# Designing a helical minibinder against a CoxG family protein

A tryptophan, surrounded by other aromatic and aliphatic side chains, is the landmark of this site on a CoxG family protein from the Terrabacteria group. The target sequence may represent just one domain, and the binder is an 88-residue helical miniprotein. All structures and binding outcomes here are computed; none is measured.

Target: MATGTHTVVVPVDVQAVWDYVSDLEKWATTVPAYKEHEIINDKQSIWTFEGSVKGIKKTIQAQVDITEWNEPSNIKFELKGLSDNFTGSGHFTAEVVNGKTIMTCT

Starting binder: SKELLRVFDAAISFNDGKLSASELIDAARDYFDKTATPEQRKQADDIIAAMEDIRDNGSDEELFSFAMTLIFMLGMLEAAEHFFVLNN

Computed backbone of the complex, before any changes:
């Protein structure tokens, strides 16, 4: 029902963006509150995040399911809470404009 | 980034009942106030409006779901931007 879109422009070609974004091991540790992840198979992974509520550490475990994988331009995924109840989905696209790549998530 | 971590901590505090929906939305607004470029401003405003709509017309679970998905998405975009902008 509710959706949001955010766009970032980077000064590299679309294949370089794909190589980075498609390889979870390159960027997973930079996701805020990241603690660990486990690869279940080529489409599924389980992520553990840790944050703080009034000085008490809290963990959130979520499953990421990839539902579309179209190199070099398109990834769809679903996010599902395992320890807490939440669900969402996202769509990453990349396209080349004027020698730069526009990354969009919806 | 530490701005996005604040949004994550706000989201889990909201989920635990320790933070109001309006306070979570304020955290997200602060993130965009500090990070959004002029080109991203309308998208950021639309995201905040969506969160306010969920607050007013939806459920706490819906707002938490939107916030968690947003945080994951923004984290990926920040990582890619940092990698390519700072390493080029």

That tryptophan is the target's W27. Binder helix 4 lies across it and the neighboring strands, helix 1 covers the target's F49 to I60 region, and helix 3 meets the target's N-terminal strand. Each round tests substitutions in the binder against the template, meaning the best design so far.

## Round 1: L5M/F83M

L5M/F83M leaves predicted affinity about the same, so the starting design remains the template. Position 5 in helix 1 still packs against target A33, and position 83 in helix 4 against target Y20. Flexible, nonpolar methionine seems able to cover both surfaces.

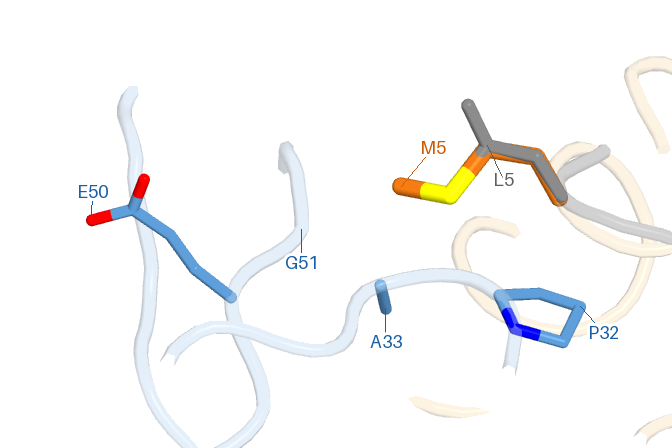
L5M beside target P32, A33, E50 and G51, with the old side chain gray, the new one orange and target residues blue. Each close-up shows one of several predicted models, with close polar atoms joined by dashes; a bond that most other predictions lack is treated as absent in the text.

## Round 2: K2S/E61R

With K2S/E61R, predicted affinity rises, and both substitutions enter the template. Position 2 in helix 1 has no consistent target contact before or after. In helix 4, R61 packs against and hydrogen-bonds to target N85, just as glutamate does. A positive charge may suit a loop that also carries target D84, but no salt bridge appears, and neither substitution is tested alone.

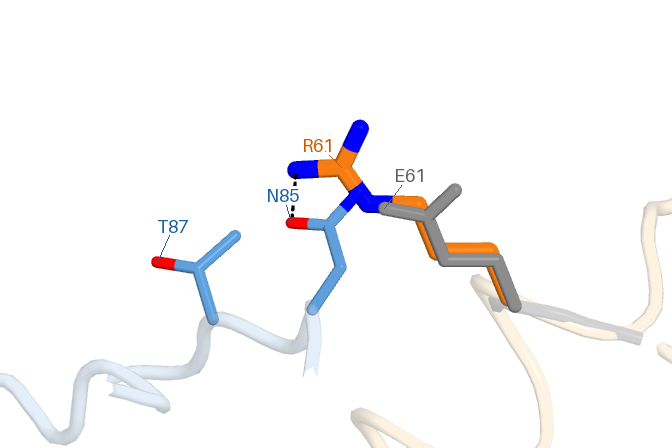
E61R with target N85 and T87.

## Round 3: I71S/F83H

I71S/F83H brings no clear predicted change and is set aside. Both are in helix 4. Position 71 only grazes target P32 as either residue, so serine has little packing to give up. Histidine at 83 keeps a ring against target Y20, suggesting that this contact tolerates some polarity.

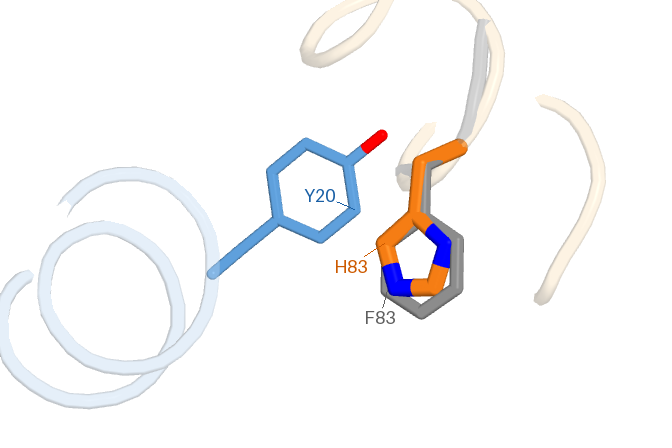
F83H next to target Y20.

## Round 4: M73K

M73K gives a large predicted gain and becomes the template. In helix 4, methionine packs against target F77, C105 and T106. Lysine gives up F77, keeps the other contacts, and adds hydrogen bonds to the backbone of target S89 and T106. The likely advantage is that its hydrocarbon stem still packs while its amino group satisfies backbone oxygens, which methionine cannot do.

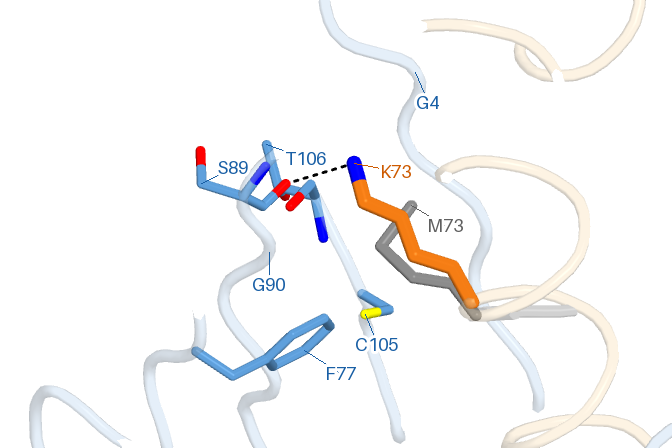
M73K among target G4, F77, S89, G90, C105 and T106.

## Round 5: F64M

Predicted affinity holds steady with F64M, and the template keeps phenylalanine. Either side chain packs from helix 4 against target F86, so an aromatic pair appears unnecessary. Meanwhile, binder K73 trades its backbone partners for target G4, hinting that it has several ways to hydrogen-bond.

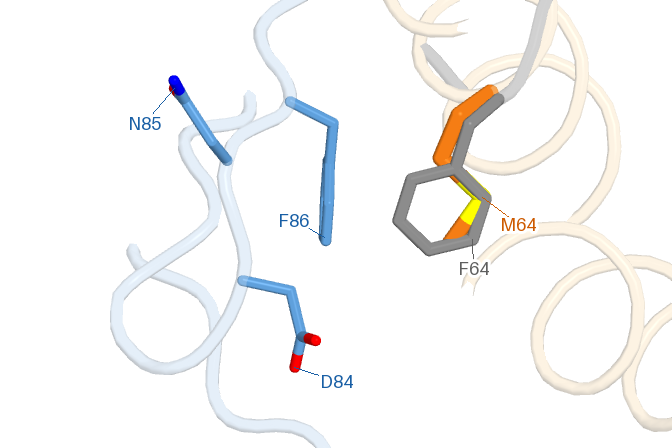
F64M beside target D84, N85 and F86.

## Round 6: D16G

D16G is expected to bind about as well as the template and is not kept. Glycine removes the salt bridge from helix 1 to target K58, and binder K18 loses touch with target V53. Salt bridges at an interface's edge compete with water, which may explain why this one seems dispensable.

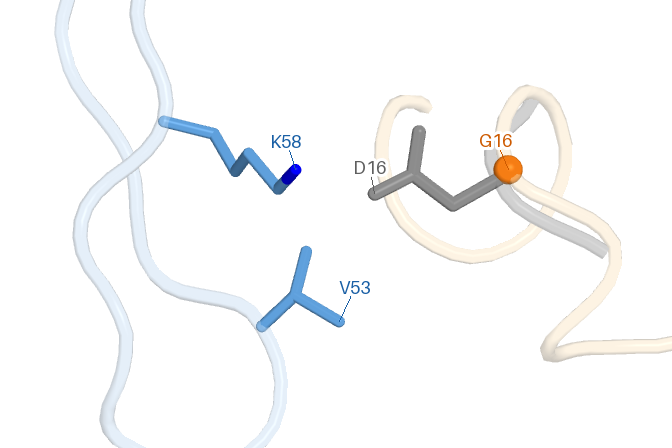
D16G near target V53 and K58.

## Round 7: E78F

Predicted affinity rises with E78F, which is carried forward. The glutamate in helix 4 only brushes target P32, whereas phenylalanine packs against target T30, as binder A79 now does too. The benefit could come from added packing or from removing a charge that has no partner at the interface.

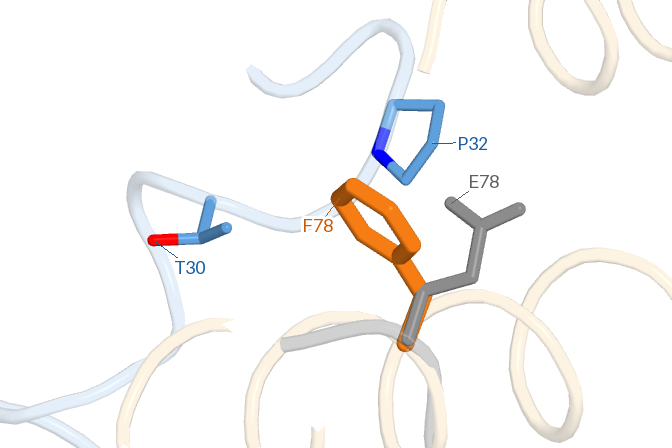
E78F with target T30 and P32.

## Round 8: K73M/F83Y

K73M/F83Y produces a large predicted loss and is dropped. Methionine regains target F77 but forfeits the backbone hydrogen bonds that K73 makes in this template, to target T3 and G4. Tyrosine at 83 still rests on target Y20. Because round 4 isolates the opposite swap at 73, losing lysine is the probable cause, though a contribution from F83Y cannot be excluded.

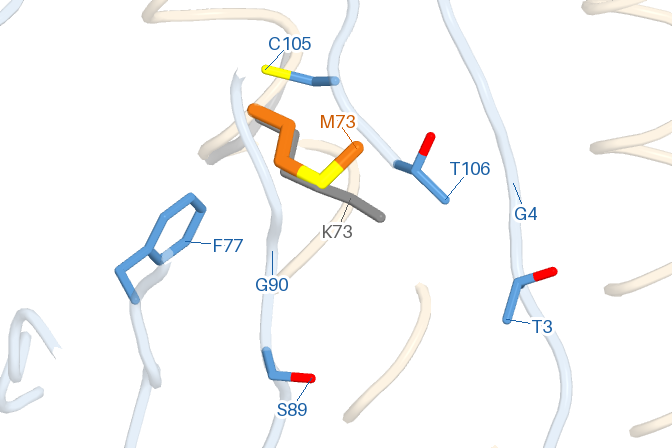
K73M among target T3, G4, F77, S89, G90, C105 and T106.

## Round 9: E62K

E62K makes no real difference to predicted affinity, and the template stands. Glutamate at this helix 4 position only skims target M1, and lysine has no lasting contact. The charge reversal probably goes unnoticed because the side chain is peripheral.

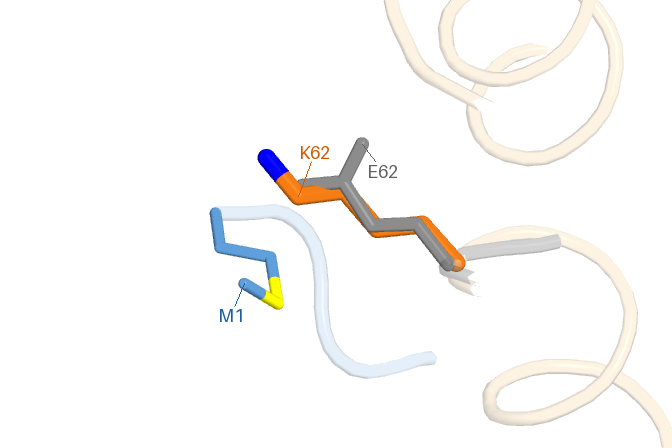
E62K near target M1.

## Round 10: Q43A

Predicted affinity falls with Q43A, so glutamine stays. From helix 3, Q43 packs against target T5 and H6 and hydrogen-bonds to both the backbone and side chain of target T7. Alanine hardly reaches the strand and has no polar tip. An amide can both donate and accept hydrogen bonds, which plausibly makes it a good match for this strand.

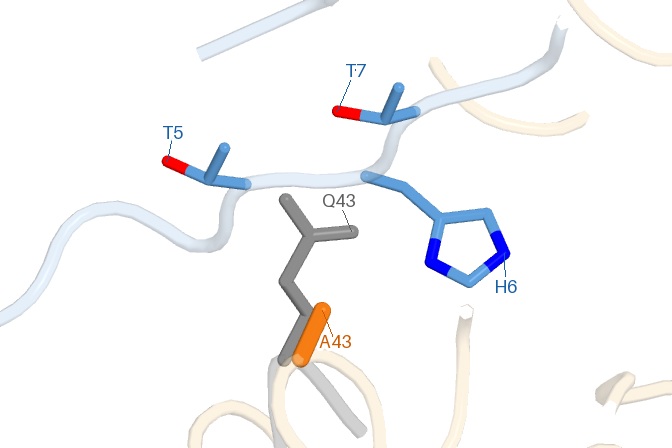
Q43A beside target T5, H6 and T7.

## Round 11: L77Y

The L77Y variant is expected to be a weaker binder and is discarded. Leucine in helix 4 nestles among target H6, V8, F92, M103 and C105. Tyrosine adds hydrogen bonds to the backbone of target H6, T104 and C105, but loses F92, while binder K73 and F78 lose their packing on target T106 and T30. The larger ring may fit this pocket poorly enough to outweigh its new bonds.

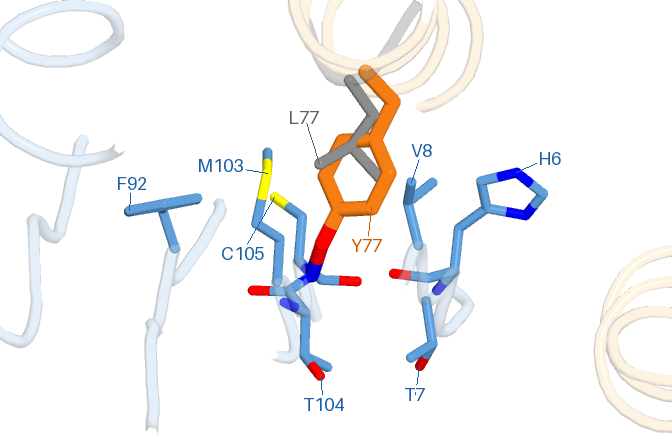
L77Y among target H6, T7, V8, F92, M103, T104 and C105.

## Round 12: F8L/Q43R

F8L/Q43R results in a predicted loss, and neither substitution is kept. In helix 1, F8 packs against target A33, F49, G51 and I60, which the smaller leucine only grazes. R43 retains a hydrogen bond to target T7 but loses the one to its backbone, along with the packing on target H6. Either change could be responsible.

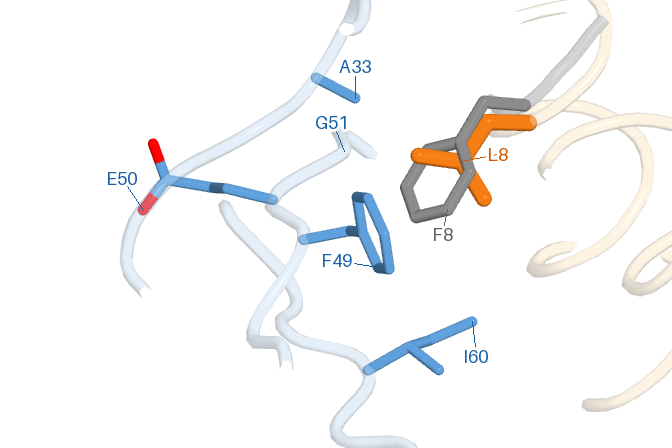
F8L with target A33, F49, E50, G51 and I60.

## Round 13: F78H

With F78H, predicted affinity is essentially level, and F78 stays in the template. Histidine only brushes target H6, and positions 78 and 79 both lose contact with target T30. That packing therefore looks optional. Removing glutamate may better explain round 7, since both rings are mostly or wholly uncharged.

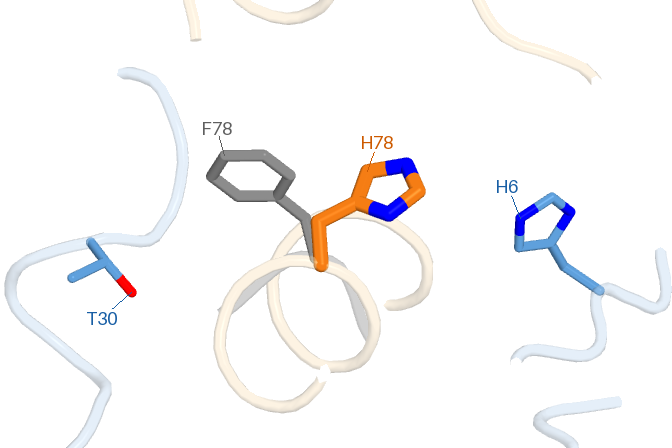
F78H near target H6 and T30.

## Round 14: F84W

Predicted affinity falls with F84W, leaving the template as it is. Near the end of helix 4, phenylalanine fills a hydrophobic pocket formed by target V10, V12, A16, V17 and Y20. Tryptophan packs only against target P11 and V12, and binder F72 loses contact with target W27. The indole is probably too bulky to seat in the pocket.

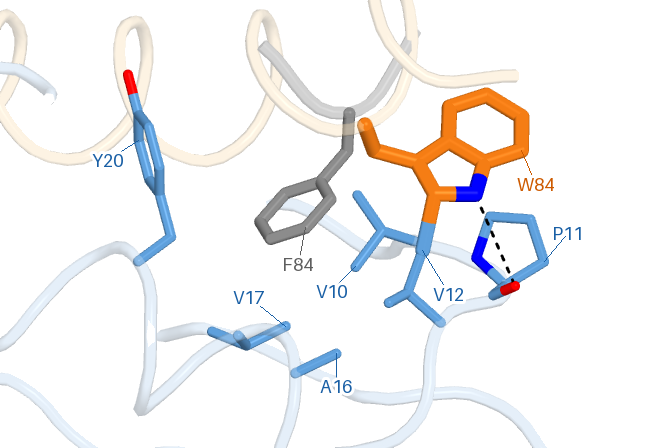
F84W among target V10, P11, V12, A16, V17 and Y20.

## Round 15: D16W

D16W yields neither a predicted gain nor a loss and is not adopted. Tryptophan gives up the salt bridge to target K58 but packs against that lysine and target V53. With glycine, aspartate and tryptophan all faring alike, position 16 appears to contribute little.

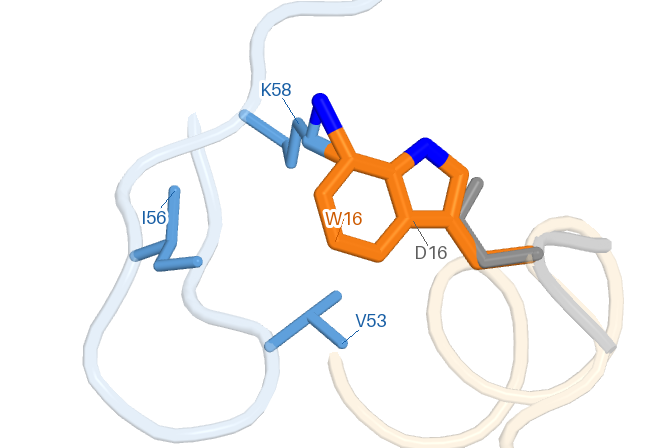
D16W beside target V53, I56 and K58.

## Round 16: F32L

F32L leaves predicted affinity roughly unchanged, and the template is retained. Phenylalanine in helix 2 makes only glancing contact with target H6, and leucine makes none that persists. Binder F78 and A79 again come away from target T30 at no evident cost, supporting the reading of round 13.

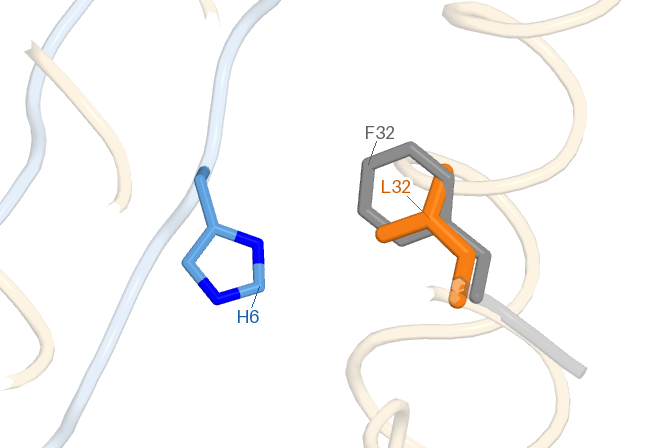
F32L near target H6.

## Round 17: F8Y/Q43S

F8Y/Q43S is expected to make a weaker binder and is left behind. Tyrosine keeps target A33, F49 and G51 but exchanges I60 for E50. The short serine hydrogen-bonds to target H6 and loses T7. Every replacement for Q43 gives up the T7 backbone bond and comes with a predicted loss, so the effect of F8Y itself remains uncertain.

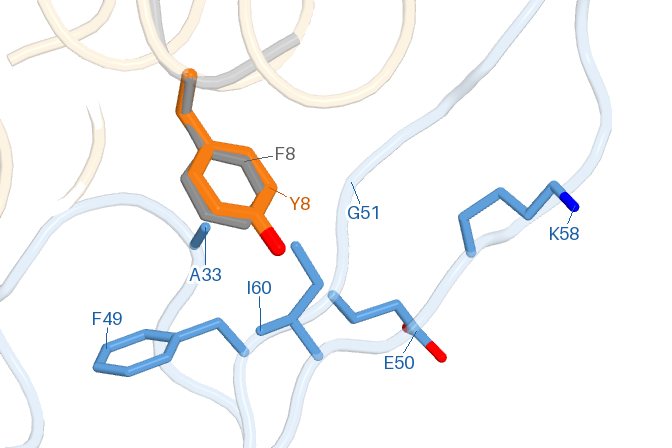
F8Y with target A33, F49, E50, G51, K58 and I60.

## Round 18: K18R

Predicted affinity barely moves with K18R, which is not carried forward. Lysine in the loop after helix 1 packs against target V53, while arginine instead sits near target K54. Those like charges could repel, but water probably screens them at this edge of the site.

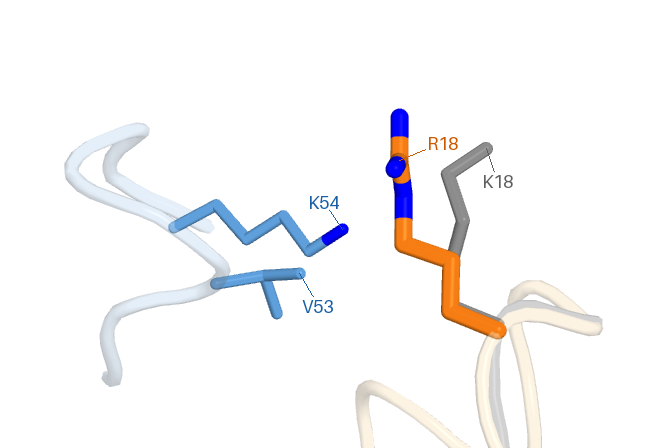
K18R beside target V53 and K54.

## The final design

The best design is the round 7 template, K2S/E61R/M73K/E78F. It shows a large predicted gain over the start, and its interface is modelled with confidence.

Final binder: SSELLRVFDAAISFNDGKLSASELIDAARDYFDKTATPEQRKQADDIIAAMEDIRDNGSDRELFSFAMTLIFKLGMLFAAEHFFVLNN

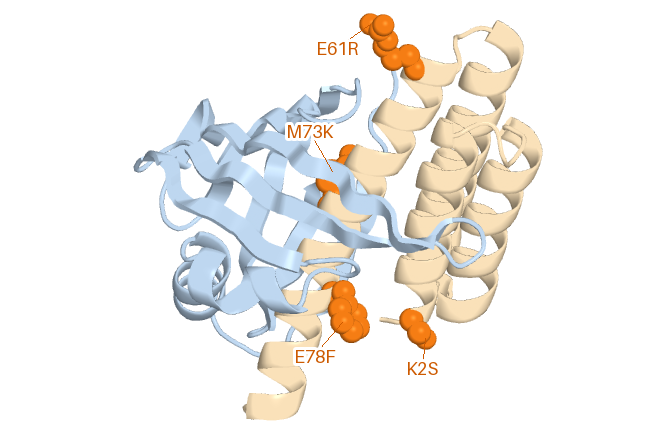
The final complex, with the target pale blue, the binder pale orange and side chains that differ from the start as orange spheres.

## What this target wants from a binder

The predictions favor a largely hydrophobic helix 4 with closely fitted side chains: leucine at 77 by target F92 and M103, and phenylalanine at 84 by target V17 and Y20. Binder F72 and M76 cover target W27, though neither is varied here. Helix 1 adds F8 against target F49 and I60, a sensible residue to retain even though its replacements are tested only in pairs.

Two polar positions stand out in the models. Lysine at 73 combines packing with hydrogen bonds to the target backbone and gives the largest predicted gain, while glutamine at 43 engages target T7. Position 78 favors phenylalanine or histidine over glutamate, and S2 and R61 are supported only together. Positions 16, 18, 32, 62 and 64 tolerate the replacements tried, as 5, 71 and 83 do in pairs.

The predictions argue against methionine at 73, replacing Q43, and larger rings at 77 or 84, even when the new side chain offers extra hydrogen bonds.